Scientist: A glutamine on one of the target's helices hydrogen-bonds to the backbone of both CDR1 and CDR2 of this nanobody. The target is 5-carboxymethyl-2-hydroxymuconate isomerase from Endozoicomonas montiporae.

The target sequence is: MPHLIIDYSSNLEPHADFNELFESVQGYIEQSSLFPLTGLRCRAFASDHHHITSGDSQYAYVHVNFRIGAGRTVEQLKQSGEAINRLLLDWLEPVNTRGQIICALSFEITQIDSGLSWKHNPVRAHMARH

The starting nanobody is: QVQLQESGGGLVQAGGSLRLSCAASGSGATGLEQGWYRQAPGKEREFVAAILLVGTTNYADSVKGRFTISRDNAKNTVYLQMNSLKPEDTAVYYCAVTKRPRGGKQYWGQGTQVTVSS

Computed backbone of the complex, before any changes:
Amino acid sequence: MPHLIIDYSSNLEPHADFNELFESVQGYIEQSSLFPLTGLRCRAFASDHHHITSGDSQYAYVHVNFRIGAGRTVEQLKQSGEAINRLLLDWLEPVNTRGQIICALSFEITQIDSGLSWKHNPVRAHMARH
Amino acid sequence: QVQLQESGGGLVQAGGSLRLSCAASGSGATGLEQGWYRQAPGKEREFVAAILLVGTTNYADSVKGRFTISRDNAKNTVYLQMNSLKPEDTAVYYCAVTKRPRGGKQYWGQGTQVTVSS
């Protein structure tokens, strides 16, 4: 952990570069030192069946959940949310400026109860030996 | 695509001050790092100052204590306050945005001339 989990309307796909977003989030993780890079998991899922507001086919959505373990202060979480939100807005700005589709963003942080979390991370062990 | 426009350059006497501005438009205006570089005639472009997404600032040794980088997120603008200017600070100053880790995918402005006379 952290996980960056995205679901989005499939009409967004030709207009946005998700790999560019994931690389920028990796850069944030490296700069912040608040979250282990070895735990970063980014992924995005397209919804083929969706209805946004009026249902006009030019409307799109992207929903982002930054899912983390415990141990950060509210202030650290707010700073993290603000930084990632700016990356998300920068990433979507050309889409909404071009205006072929109009994409709404929703973004939140979910903190997991540490007593209800189990992890197995062989990636960390592999990186430590190499 | 990010478009960057520098302003605030000019002619100033040694010991004087200037404030450079870099207005950004287009996607990724903030990026992971926003910075200032400079190039004097016949020399390679060199790093001056940067501000990271998380707010950390970095400076070249030659400008530490004299130059200050800052950011106004509401205006998508980065500033370079240059105090105690010296003739060796004479250069074209470029702003840049870095969007990927390890200096990948950078976007550059066209530059603004700073000339410091003795």

Colleague: That glutamine is target Q31, numbering each chain sequentially rather than by an antibody scheme. All structures and outcomes here are computed, not measured, and real binding may differ. Each step is compared with the best design so far, the reference.

Scientist: Tell me whether Q106→M, in the binder's CDR3, leaves binding better or worse.

Colleague: Worse, by prediction. Neither side chain holds a steady target contact, and binder L32 even gains packing against target Y28 and L87, so the contacts don't explain it.

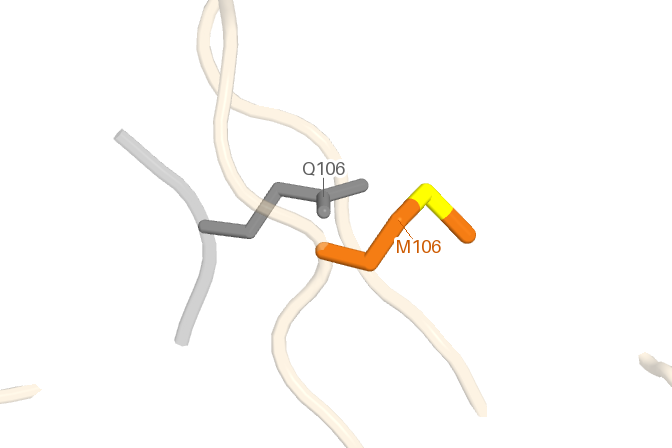
Q106→M, with no target residue near enough to draw; close-ups show the old side chain gray, the new orange and target residues blue. Each close-up shows one of several predicted models, with close polar atoms joined by dashes; only those that persist from model to model count as bonds in the text.

Scientist: Would S27→D in CDR1 disrupt binding?

Colleague: No, predicted binding looks undisturbed, and the reference stays. Serine rests against target P94, whereas aspartate sits near the like-charged target E93, apparently at little cost.

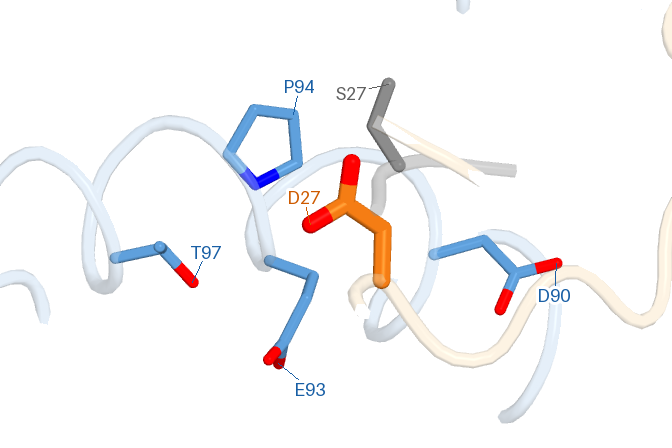
S27→D with target D90, E93, P94 and T97.

Scientist: Suppose CDR2 carried V54→P. Would this be a poorer binder?

Colleague: Yes, a far poorer one is expected. Valine lies against target Y28, Q31 and S32, its backbone hydrogen-bonding to Q31. The variant cannot be placed reliably, perhaps because proline lacks an amide hydrogen and constrains the loop.

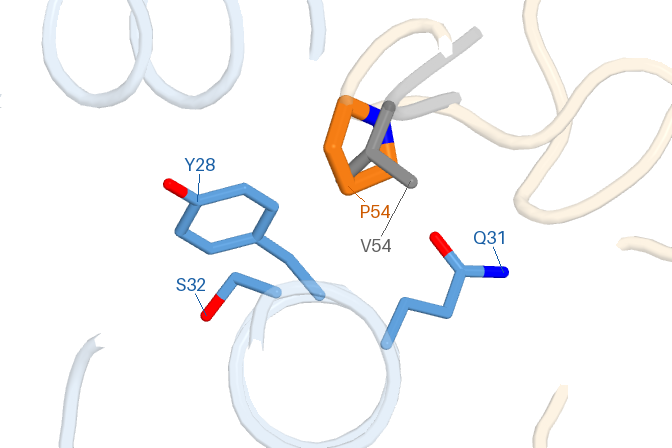
V54→P with target Y28, Q31 and S32.

Scientist: What is your verdict on G28→V in CDR1: help, hindrance or neither?

Colleague: A predicted help, so it enters the reference. Glycine's backbone bond to the backbone of target D90 goes, and valine makes no lasting contact, but binder G31 now bonds to D90 through its backbone. Binder K99 loses its salt bridge to target E20. Valine may act indirectly, by restricting the loop's shape.

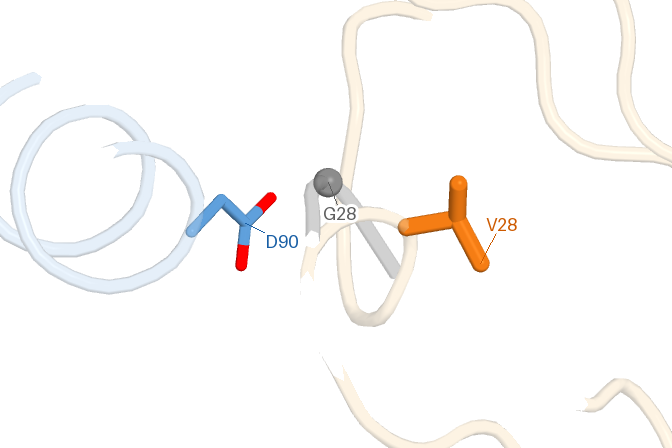
G28→V with target D90.

Scientist: Is the effect of R100→T in CDR3 on affinity positive, negative or null?

Colleague: Positive in the model, and it is kept. Arginine's salt bridge with target E23 gives way to threonine packing against it. Binder L32 gains contact with target Y28, while binder P101 leaves target G27. Possibly a compact side chain costs less to immobilize than a long, flexible one.

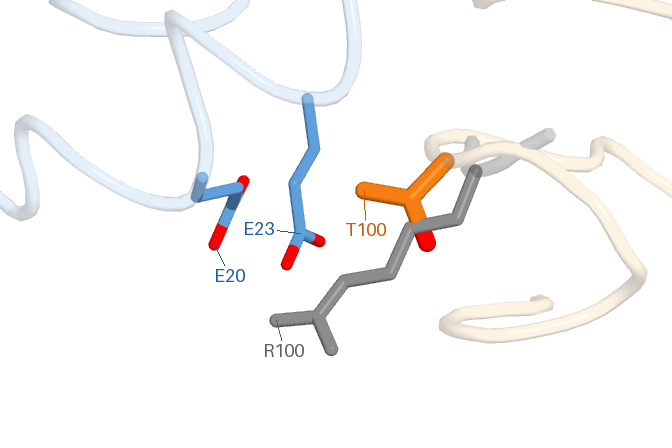
R100→T with target E20 and E23.

Scientist: Does P101→Y, next door, leave binding better or worse than the reference?

Colleague: Far worse, as computed. Proline touches target E23; tyrosine also reaches Q26 and E30, hydrogen-bonding to E30, and binder T100 gains contact with target E20. But binder R102 loses its salt bridge to E30, and binder L32 leaves target Y28. Those losses, or proline's missing rigidity, may outweigh the gains.

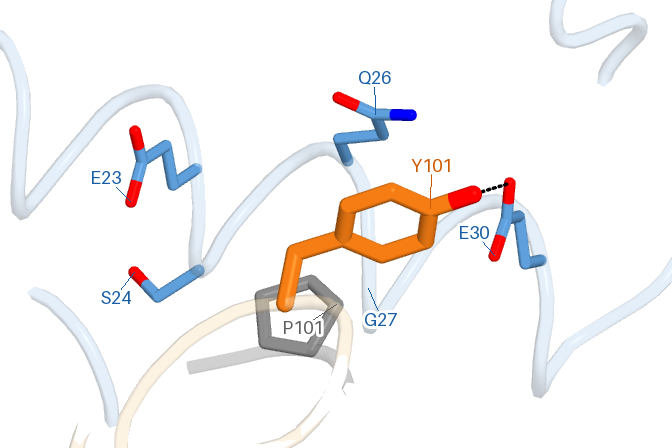
P101→Y with target E23, S24, Q26, G27 and E30.

Scientist: Would G26→S in CDR1 disrupt binding?

Colleague: No, modelled binding is about equal, so glycine stays. It only grazes target E93, while serine lies against it and adds a hydrogen bond. That bond may merely replace one to water.

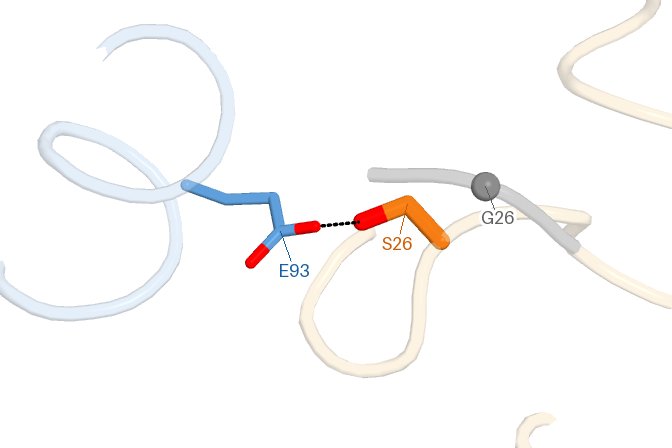
G26→S with target E93.

Scientist: Suppose K99→R were present in CDR3. Would the binder be poorer?

Colleague: No, it is predicted about as good, and lysine remains. In this reference lysine pairs with target D90. Arginine bridges to target E20 instead, while touching D90 and bonding to its backbone; binder K105 also gains contact with E20. Either cation finds an acidic partner.

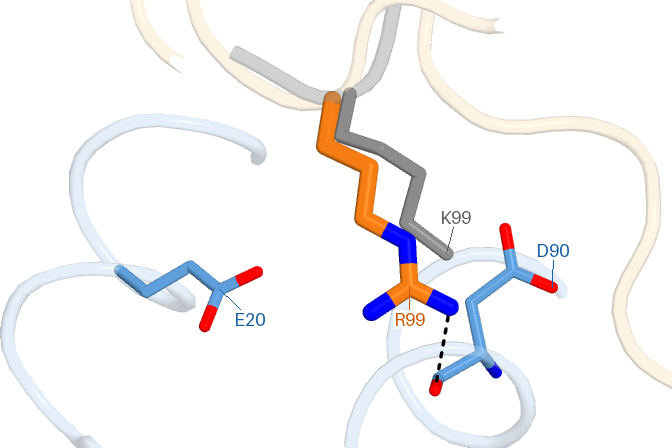
K99→R with target E20 and D90.

Scientist: And your verdict on K99→H?

Colleague: A hindrance, the prediction says. Histidine touches target D90 without lysine's salt bridge, and binder T30 loses its hydrogen bond to target R86, although binder K105 gains contact with target E20. A shorter, mostly neutral side chain probably suits these acids less well.

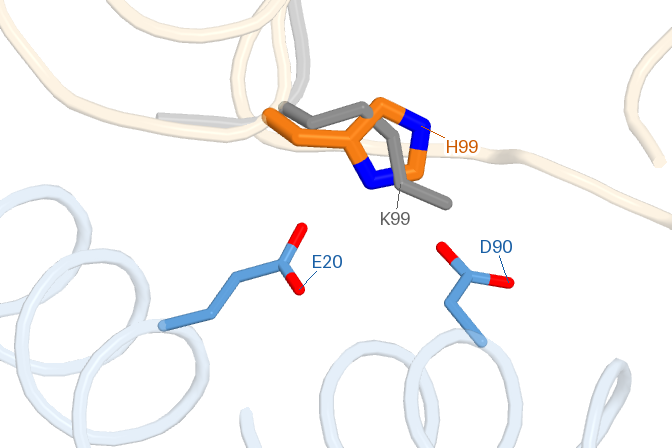
K99→H with target E20 and D90.

Scientist: Is L53→H in CDR2 positive, negative or null for affinity?

Colleague: Negative, as modelled. Leucine nestles among target Y28, A83, R86 and L87. Histidine keeps the backbone bond to target Q31 and adds a bond to A83's backbone, but both it and binder L32 lose Y28. Binder S27 gains contact with target P94, and binder T30 a bond to target D90. Those gains seem not to repay putting a polar ring in a greasy patch.

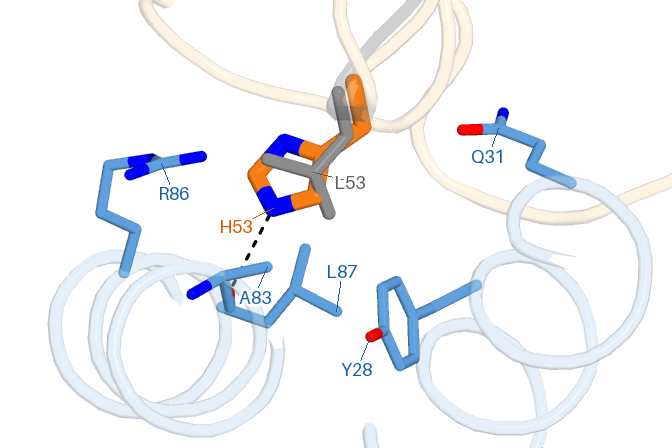
L53→H with target Y28, Q31, A83, R86 and L87.

Scientist: Tell me whether Q34→K in CDR1, together with L52→Q in CDR2, makes binding better or worse.

Colleague: Better, by prediction, and both join the reference. Position 34 has no steady target contact either way, and position 52 lies against target Q31 as before. Elsewhere, binder K99 and K105 gain salt bridges to target E20 and D17 respectively, and binder S27 meets target P94. Extra positive charge may suit this acidic surface, but neither change can be credited alone.

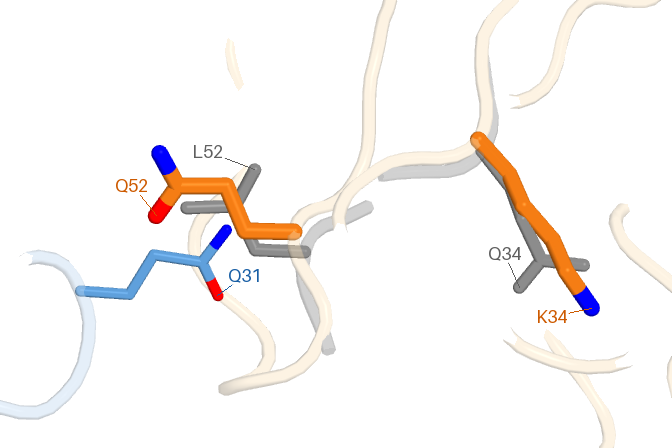
L52→Q and Q34→K with target Q31.

Scientist: Would S27→N disrupt binding?

Colleague: No, computed binding looks undisturbed, and serine stays. Both small polar side chains rest against target P94.

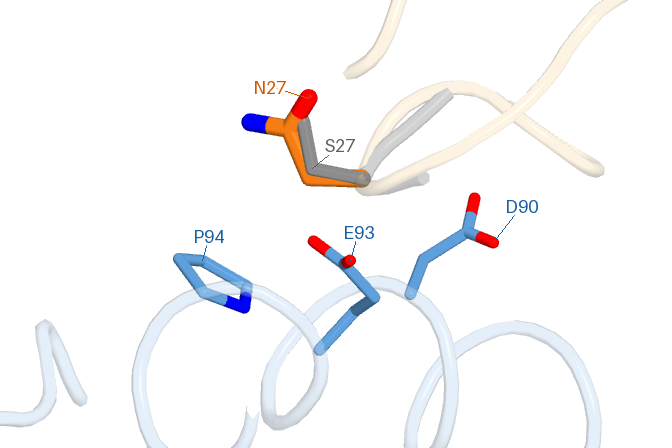
S27→N with target D90, E93 and P94.

Scientist: Suppose S27→H and V54→H came together. A poorer binder?

Colleague: Yes, much poorer in the prediction. The reference touches target P94 through serine, and target Y28, Q31 and S32 through valine; the variant has no trustworthy placement. Position 27's tolerance so far casts suspicion on 54, but this step doesn't separate them.

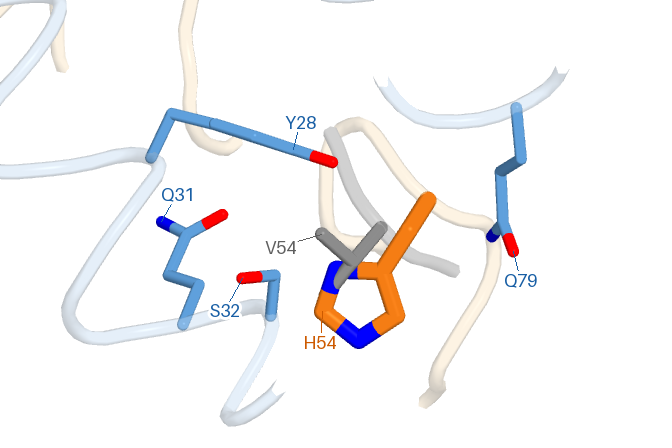
V54→H with target Y28, Q31, S32 and Q79.

Scientist: Is V54→N alone a help, a hindrance or neither?

Colleague: A large predicted hindrance. No dependable bound arrangement emerges, so there are no new contacts to read. Asparagine is near valine's size but polar, which suggests that the surface around target Y28 needs valine's nonpolar, branched shape.

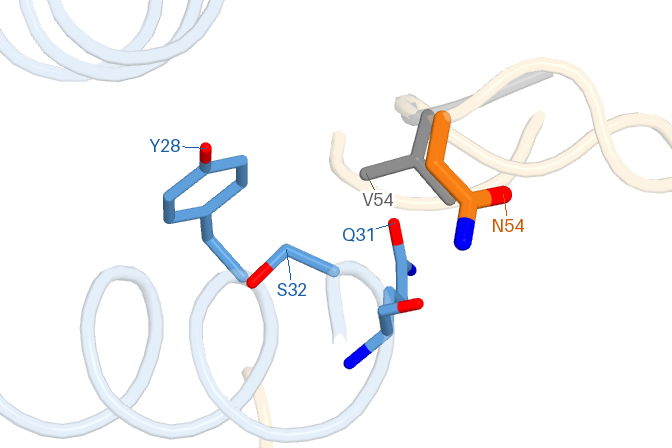
V54→N, laid onto the earlier design's pose, with target Y28, Q31 and S32.

Scientist: On the present reference, is the effect of K99→R positive, negative or null?

Colleague: Null, as modelled, so lysine stays. Both residues form a salt bridge with target E20, though with arginine binder K105 loses its bridge to target D17. Again, charge seems to matter more than which cation supplies it.

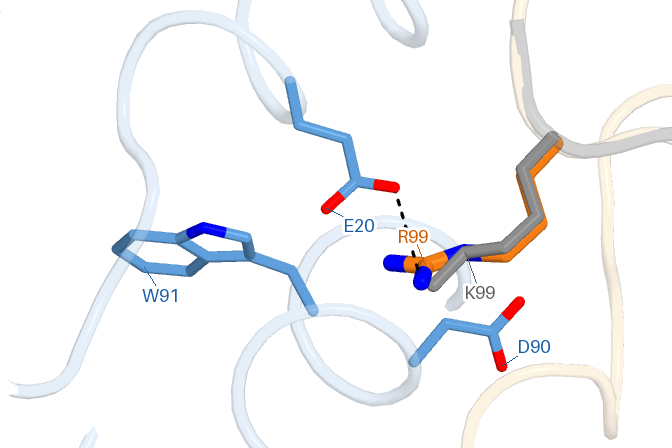
K99→R with target E20, D90 and W91.

Scientist: Does L32→F in CDR1 leave binding better or worse?

Colleague: Far worse is the expectation. Leucine fits among target S24, G27, Y28 and L87, with its backbone bonded to target Q31. With phenylalanine the binder's position is uncertain. The ring is hydrophobic too, but may be too bulky for this space between helices.

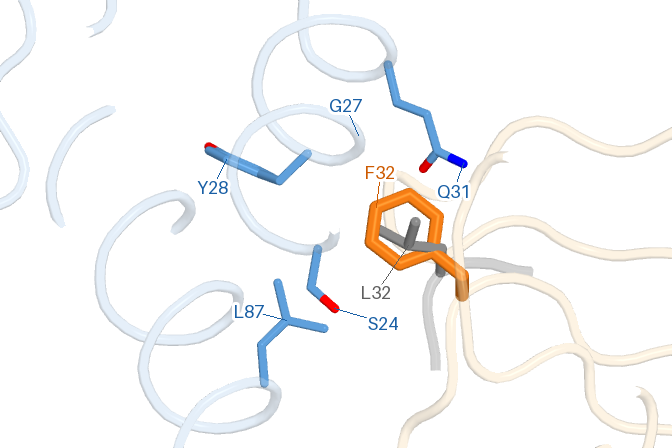
L32→F with target S24, G27, Y28, Q31 and L87.

Scientist: Would T30→N in CDR1 with T100→E in CDR3 disrupt binding?

Colleague: Yes, severely, by prediction. Asparagine keeps the packing against target R86 and the backbone bond to target D90, but moves its side-chain hydrogen bond from R86 to D90, which it also presses against. Glutamate replaces threonine's packing against target E23 with a like charge nearby, and binder K105 loses its bridges to target D17 and E20. Repulsion is plausible, though neither change is isolated.

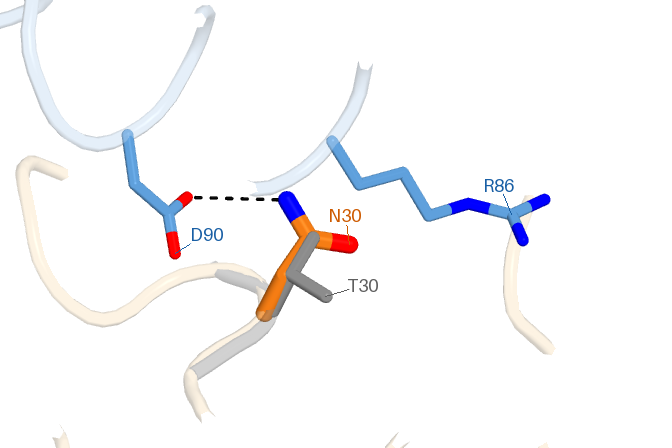
T30→N with target R86 and D90.

Scientist: Which design comes out best overall?

Colleague: The one carrying G28→V, Q34→K, L52→Q and R100→T. It is predicted to bind far better than the start, with a confidently modelled interface.

Its sequence is: QVQLQESGGGLVQAGGSLRLSCAASGSVATGLEKGWYRQAPGKEREFVAAIQLVGTTNYADSVKGRFTISRDNAKNTVYLQMNSLKPEDTAVYYCAVTKTPRGGKQYWGQGTQVTVSS

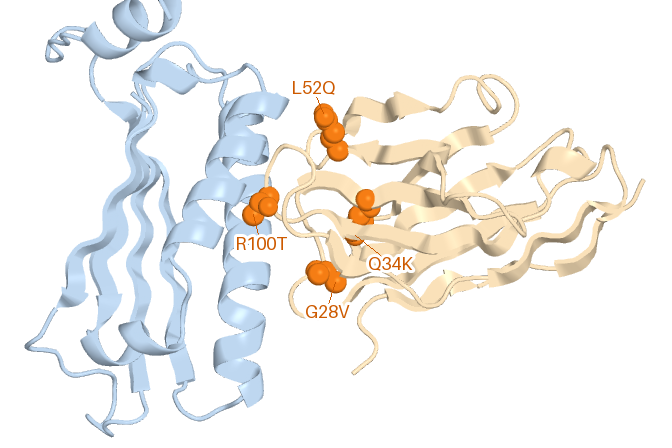
The final complex, target pale blue and binder pale orange, with side chains that differ from the start as orange spheres.

Scientist: So what does this target want from a binder?

Colleague: The predictions favor aliphatic side chains at binder L32, L53 and V54, gathered around target Y28 with their backbones bonded to target Q31. Beside that core, binder T30, G31, N73 and N76 hold the helix bearing target R86 and D90. They also favor valine at binder 28, and lysine at 34 together with glutamine at 52, while 26 and 27 tolerate small polar residues.

In CDR3 they favor compact T100 and P101 against target E23, flanked by cations: binder K99 for target E20, R102 for target E30, and K105 for target D17 and E20. They disfavor a bulky ring at binder 32 or 101, polar replacements at 53 or 54, proline at 54, methionine at 106, losing the charge at 99 and, less certainly, an acid at 100.